Engineer: The target is a YbgC/FadM family acyl-CoA thioesterase from Bacteroidota: MLIAETLCNVRFSDVDSMGIVWHGNYVRYFEDGREDFGRKYGLTYLDFYHKGIFIPIVKVTCDYKKPLLYGDIARITTKFVNCESAKISYEYIIYNNKTNEIAATGSSLQVFLDINRELLLSVPAFFIDWKRENGLF

The starting minibinder is: SEFDPSGGERHSYTEPKTVDGRRVTVLYEAKSDDPNMEARLRRNADRLMSVEQIRAALELLDDVLPDLRVATGIVPLPDSAGREVAVRVRVILN

Here is the predicted structure of the unmutated complex.
Amino acid sequence: MLIAETLCNVRFSDVDSMGIVWHGNYVRYFEDGREDFGRKYGLTYLDFYHKGIFIPIVKVTCDYKKPLLYGDIARITTKFVNCESAKISYEYIIYNNKTNEIAATGSSLQVFLDINRELLLSVPAFFIDWKRENGLF
Amino acid sequence: SEFDPSGGERHSYTEPKTVDGRRVTVLYEAKSDDPNMEARLRRNADRLMSVEQIRAALELLDDVLPDLRVATGIVPLPDSAGREVAVRVRVILN
Repeated sequence: MLIAETLCNVRFSDVDSMGIVWHGNYVRYFEDGREDFGRKYGLTYLDFYHKGIFIPIVKVTCDYKKPLLYGDIARITTKFVNCESAKISYEYIIYNNKTNEIAATGSSLQVFLDINRELLLSVPAFFIDWKRENGLF
Repeated sequence: SEFDPSGGERHSYTEPKTVDGRRVTVLYEAKSDDPNMEARLRRNADRLMSVEQIRAALELLDDVLPDLRVATGIVPLPDSAGREVAVRVRVILN
């Protein structure tokens, strides 16, 4: 099971007129977590790009539980969901780092495109190698 | 190399298919010196891209924006001399 944990400060610019994190910024926190995951495990956008493969997000879900406030620290848990399909799936939990309460949960789905913007039917060879190196095979 | 071990002339075979009531076009393409390669593509079409693989391709295409209408992959197929040839397969939404 591959997991990364990321700490993000809730900035003044992250909150809306009600003093709570604007709902759209939770998706940005997911991206921060996914980027840290990529750096931790060697699965970054640039790793795919250098192989001529693009990995766009095609779906994001977010369930909002408790608000985060200015000055809070968001703790993002990013979990890789292994699947046989030619997809990259992540699950996210955002905690308030001080209270350990869940602020939000979510998921994201990426697909593989080649240089011609055609959808790949199969998991790229280097991603298969990556899964093997990380015990997901 | 899987894609171009032989080089050679371009061969293609195209067929319409219907899977779960959905019409698609499947394109098979290979570069090979085997003059019989198109016939081999036609003869092996169902092995190169099975109904289950087409269904999986349709599920992936359903997860993307409407302007992505083609799913592609590479599948090996031996030529008449037993030499491995990389076949590019495309599933194209109608």

Analyst: Every structure and outcome here comes from prediction rather than measurement.

Engineer: Binder A71, in strand 3, rests against the target's L119 and L121. If we swap in A71→L, is the binder predicted to hold on any differently?

Analyst: Yes, it is predicted to lose much of its hold, so the starting design remains the baseline. The mutant has no reliable placement on the target. Leucine suits hydrophobic neighbours chemically, so its extra bulk is the likely problem.

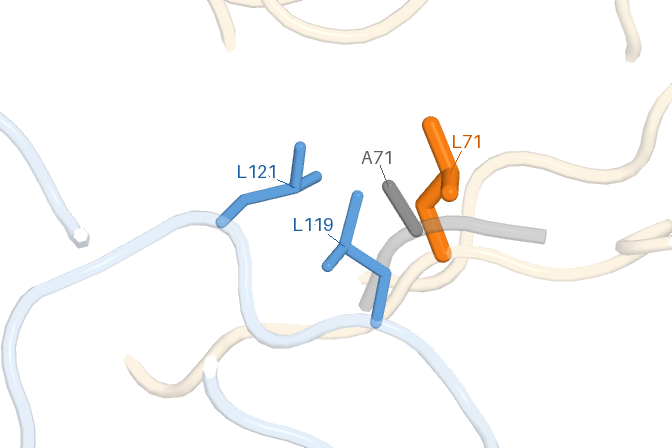
A71→L beside target L119 and L121, with the old side chain gray, the new one orange and target residues blue. These views use one predicted model apiece and draw its polar contacts as dashes; some don't hold up in repeat predictions, and the text doesn't count them.

Engineer: A71→E puts an acid beside the same leucines. Should we consider it a downgrade from the baseline?

Analyst: Yes, a large predicted downgrade, and it is dropped. No dependable complex emerges. Glutamate probably adds the cost of burying a charge to that of fitting a longer side chain.

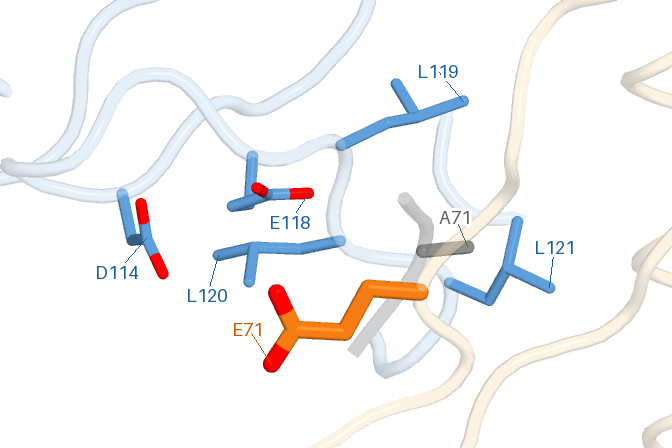
A71→E with target D114 and E118 through L121.

Engineer: With A71→I against those leucines, is the binder a weaker or stronger partner?

Analyst: Far weaker, it appears from the prediction, so alanine stays. The binding geometry is again uncertain. Isoleucine generally favors strands, but that apparently cannot make up for its size here.

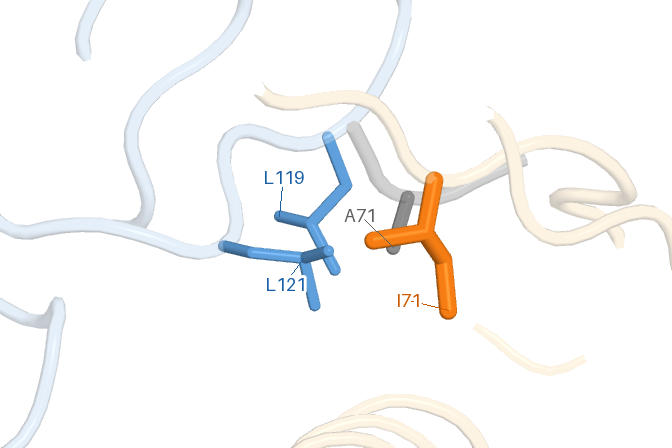
A71→I with target L119 and L121.

Engineer: A71→W offers that leucine pair an aromatic ring. Is it expected to enhance or reduce affinity?

Analyst: It is expected to reduce it sharply, and the baseline stands. The new contacts cannot be read with confidence, but tryptophan would plausibly hold the binder's strand away from the target.

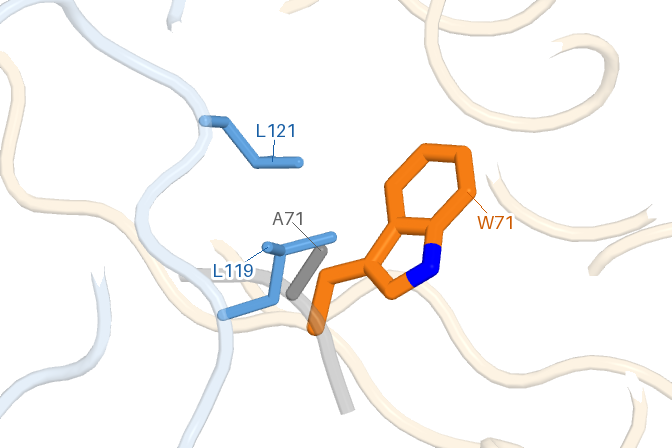
A71→W with target L119 and L121.

Engineer: Binder T72, next along the strand, touches target E118 and forms backbone hydrogen bonds with L119 and L121. Does T72→F change the predicted hold?

Analyst: Not really, so threonine stays. F72 keeps those bonds and lies against target D114, E118, L119 and L120. Elsewhere, binder A57 meets target L121, binder L68 meets target R117, and binder I74 gains a backbone hydrogen bond to target S122. The added contacts bring no clear benefit, perhaps because position 72 contributes mainly through its backbone.

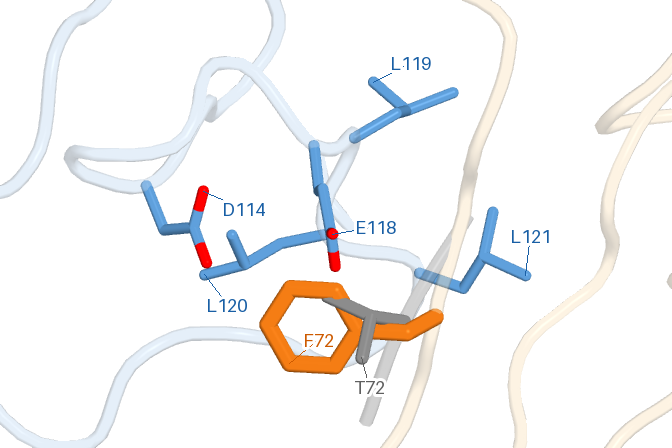
T72→F with target D114 and E118 through L121.

Engineer: Binder D63, in helix 2, forms a salt bridge with target K87 and touches L109. Should D63→L count as a downgrade?

Analyst: No, it is a predicted upgrade and becomes the baseline. L63 gives up the salt bridge, keeps target L109 and adds V58. Binder V64 loses its packing against V58, and binder V70 and T72 lose theirs against target E118. The likely lesson is that this hydrophobic patch suits a nonpolar side chain better than a charge, even a paired one.

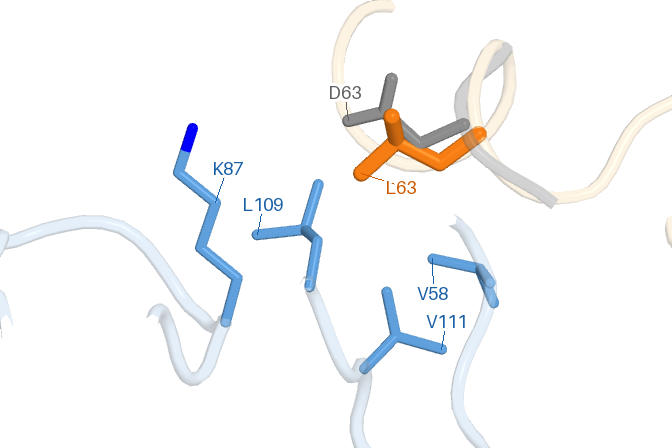
D63→L with target V58, K87, L109 and V111.

Engineer: On this baseline, A71→H replaces the methyl group facing target L119 and L121. Is that a weaker or stronger partner?

Analyst: Much weaker, as modelled, and it is set aside. The binder finds no convincing position. Histidine's ring is probably too large, and its polarity offers leucines little.

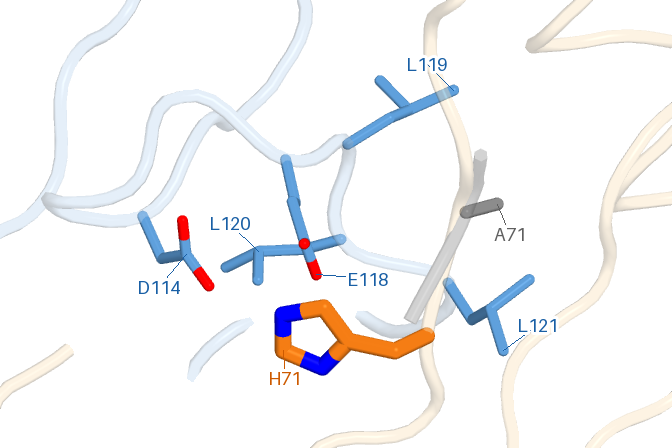
A71→H laid onto the earlier design's pose, with target D114 and E118 through L121.

Engineer: Is A71→K, beside the same leucines, expected to raise or lower affinity?

Analyst: It is expected to lower it greatly, so A71 remains. There is no trustworthy arrangement to inspect. Since acidic, basic and nonpolar replacements all fare badly, size is the simplest shared explanation.

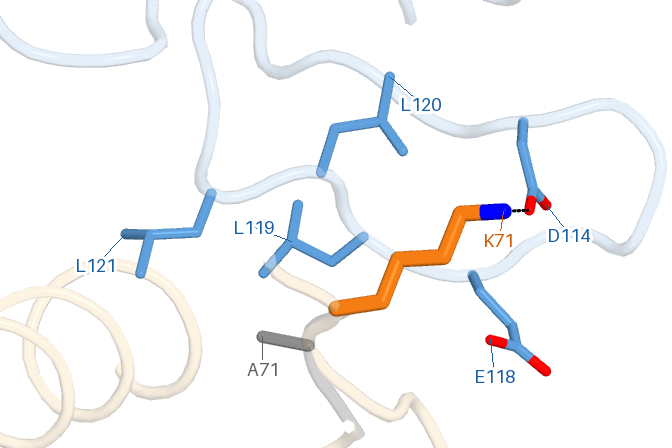
A71→K with target D114 and E118 through L121.

Engineer: Binder L63 touches target V58 and L109, binder loop residue L68 touches target L113, and binder R90, in strand 4, forms a salt bridge with target E118. With L63→F, L68→K and R90→E together, does the binder hold on differently?

Analyst: Yes, its predicted hold falls steeply, and none of these is kept. The complex is too uncertain to show contacts. E90 could repel target E118, K68 brings charge to a hydrophobic contact, and F63 may crowd its site, but their effects cannot be separated.

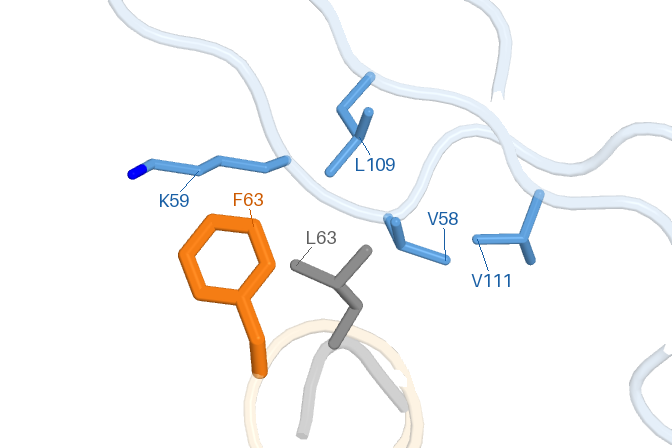
L63→F with target V58, K59, L109 and V111.

Engineer: L68→V alone shortens the binder loop residue that meets target L113. Would that be a downgrade?

Analyst: No, it is a computed upgrade and is carried forward. V68 retains L113 and also reaches target E118, while binder V70 regains its own E118 contact. A compact hydrophobic side chain may let the loop and adjoining strand settle closer.

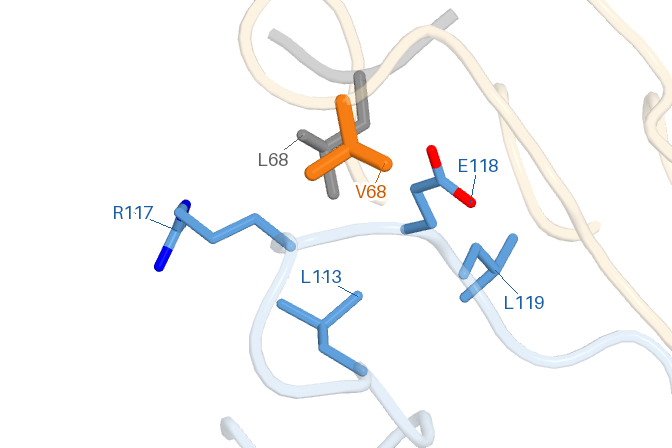
L68→V with target L113, R117, E118 and L119.

Engineer: Now take L60→K, L63→Y and R90→W. Binder L60, in helix 2, contacts target K87 and L119; L63 contacts target V58 and L109; and R90 pairs with target E118. Is this mutant a weaker or stronger partner?

Analyst: Far weaker in the prediction, so the baseline is unchanged. K60 keeps only L119, Y63 touches the same residues as leucine did, and W90 trades the salt bridge for a hydrogen bond to E118. Repulsion between K60 and target K87 could contribute, as could the lost charge pair, but no substitution is isolated.

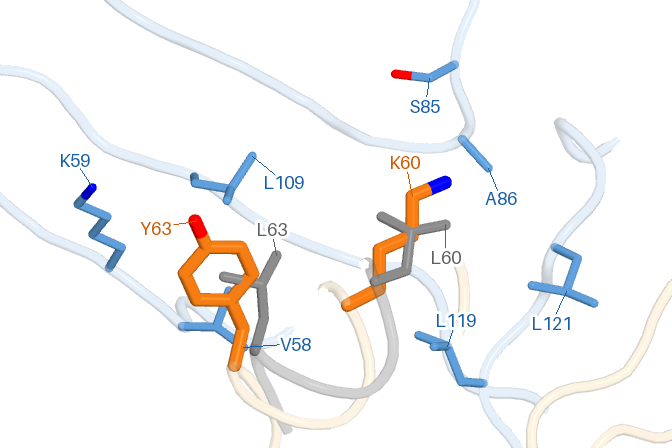
L60→K and L63→Y with target residues including V58, L109, L119 and L121.

Engineer: Binder K31, in strand 2, has no lasting target contact. V64, in helix 2, only grazes target V58, V111 and L119, and binder G73, in strand 3, brushes target L121. Are K31→Y, V64→L and G73→A together expected to enhance or reduce affinity?

Analyst: They are expected to enhance it, and all three enter the baseline. L64 now sits firmly against V58, V111 and L119. Y31 still makes no steady contact, and A73 only skims target L121 and S122. Binder A57 gains target L121, binder L60 gains target V111, and binder I74 forms a backbone hydrogen bond to S122, although binder L63 loses target L109. Better filling of the hydrophobic patch by L64 is a plausible cause, but the credit belongs to the set.

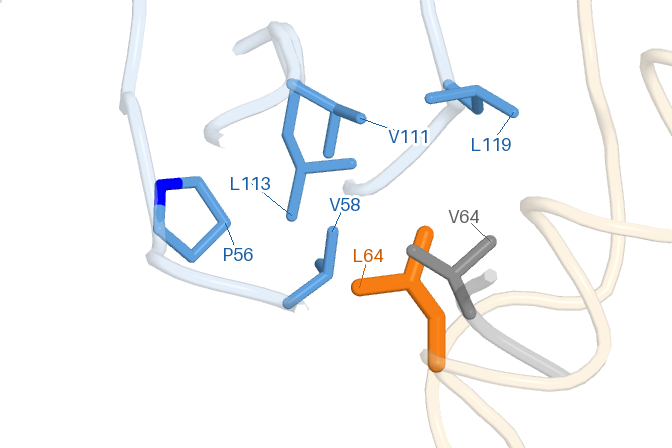
V64→L with target P56, V58, V111, L113 and L119.

Engineer: Binder L63 now leans only on target V58. If we swap in L63→M, does the hold change?

Analyst: Not really; it is predicted to be about the same, and leucine stays. M63 also meets V58, suggesting that either nonpolar side chain of this size can serve.

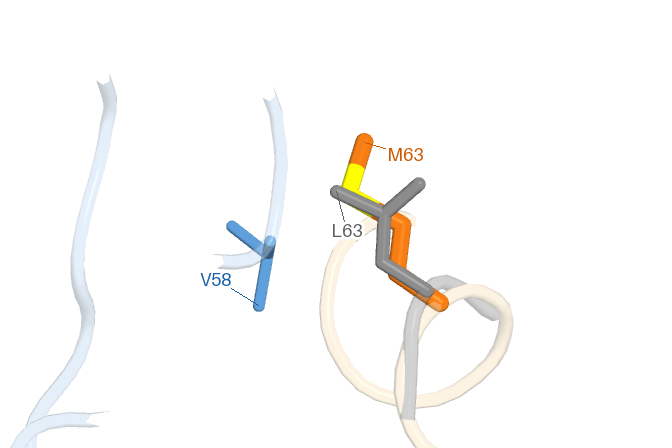
L63→M with target V58.

Engineer: Along binder strand 3, A71 faces target L119 and L121, T72 bonds to their backbone and touches L120, and I74 has a backbone bond to target S122. Is combining A71→N, T72→F and I74→T a downgrade?

Analyst: Yes, a severe predicted downgrade, and it is discarded. No credible bound arrangement appears. A71→N is the main suspect, since every lone enlargement there fares badly and T72→F is neutral on the starting design. An effect of I74→T cannot be excluded.

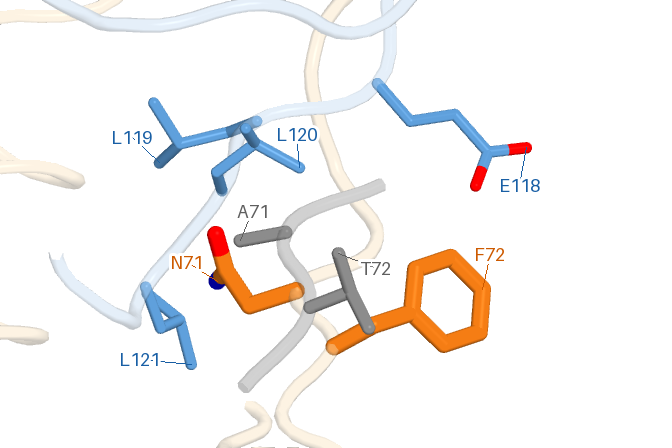
T72→F and A71→N with target E118, L119, L120 and L121.

Engineer: Binder E52, in helix 2, makes no persistent contact with the target. Does E52→A give a weaker or stronger partner?

Analyst: Apparently neither, by the prediction, so E52 stays. Alanine does not engage the target either, which probably explains why removing the charge matters so little.

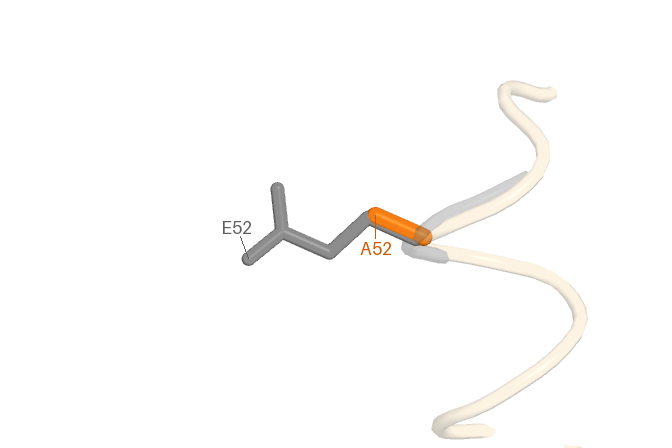
E52→A, with no target residue close enough to be drawn.

Engineer: Binder V70, in strand 3, touches target E118 and hydrogen-bonds to L119, backbone to backbone. Is V70→T expected to enhance or reduce affinity?

Analyst: It is expected to do neither, and valine is retained. T70 preserves both interactions. Threonine has nearly the same branched shape, and its hydroxyl seems acceptable beside a glutamate.

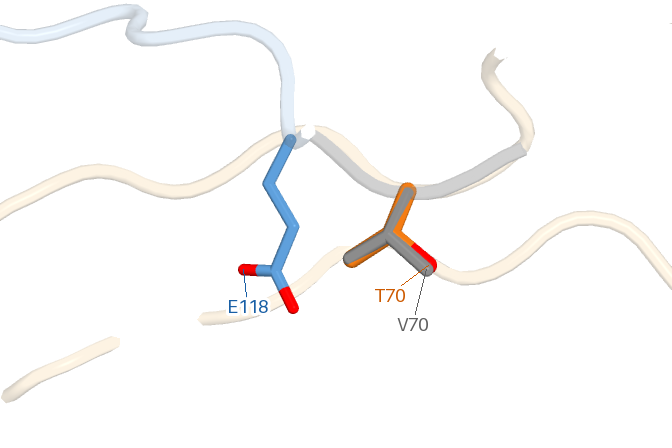
V70→T with target E118.

Engineer: Binder L64 covers target V58, V111 and L119, V70 meets target E118 and L119, and I74 bonds to target S122. With L64→K, V70→A and I74→Q, does the binder hold on differently?

Analyst: Yes, it is predicted to lose some hold, so the baseline stands. A70 and Q74 preserve the earlier interactions, but K64 has no stable contact. Binder L60 also loses target K87, V111 and L119, while binder L65 picks up target V58. This suggests that the helix shifts to keep lysine out of the hydrophobic patch, though the other substitutions may contribute.

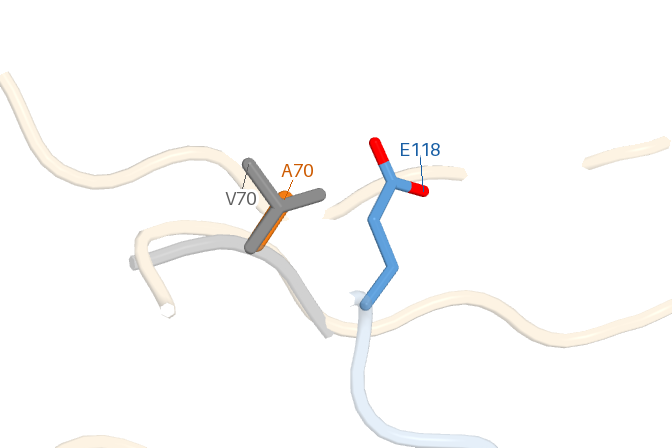
V70→A with target E118.

Engineer: Binder T72 touches target L120 and pairs with the backbone of L119 and L121. Should T72→V be considered a downgrade?

Analyst: No, it is essentially a lateral move in the prediction, and it is not adopted. V72 makes the same contacts. As with phenylalanine, the threonine hydroxyl seems dispensable while the backbone pairing survives.

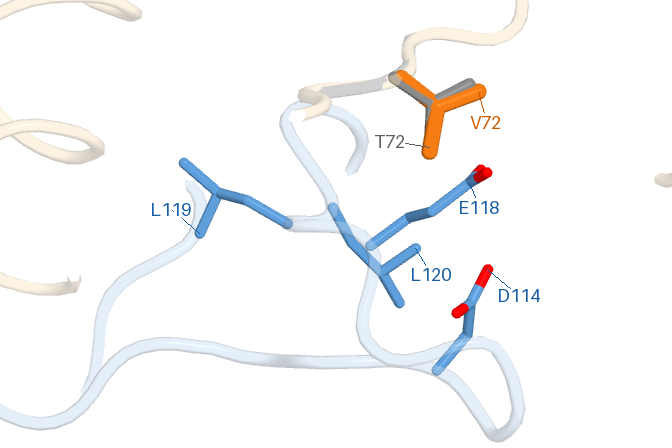
T72→V with target D114, E118, L119 and L120.

Engineer: Which design ranks best overall?

Analyst: The one carrying K31→Y, D63→L, V64→L, L68→V and G73→A. It ranks far above the start and has a confidently predicted interface: SEFDPSGGERHSYTEPKTVDGRRVTVLYEAYSDDPNMEARLRRNADRLMSVEQIRAALELLDLLLPDVRVATAIVPLPDSAGREVAVRVRVILN

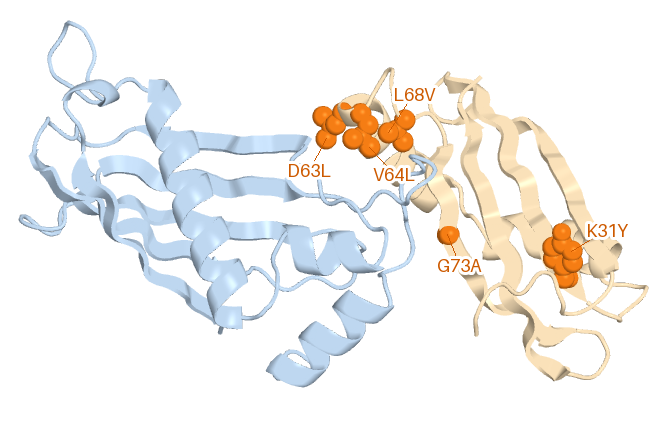
The final complex, with the target pale blue, the binder pale orange and side chains that differ from the start as orange spheres.

Engineer: What does this target want from a binder?

Analyst: The predictions favor a strand laid along the target's E118 to S122 loop, held by backbone hydrogen bonds from binder positions 70, 72 and 74. Position 71 favors alanine against target L119 and L121. Its neighbours are more forgiving: valine or threonine serves at 70, and threonine, valine or phenylalanine at 72.

They also favor a nonpolar helix face, with binder A57, L60, L61, L63 and L64 covering target V58, V111, L119 and L121. Leucine or methionine suits 63, and valine outranks leucine at loop position 68, beside target L113. Binder D67 and R90 add salt bridges to target R117 and E118, respectively, though neither is tested alone.

Above all, the predictions argue against anything larger than alanine at 71. They also disfavor aspartate at 63 and, on the weaker evidence of combined substitutions, lysine at 60, 64 or 68, aromatic rings at 63, and replacing R90.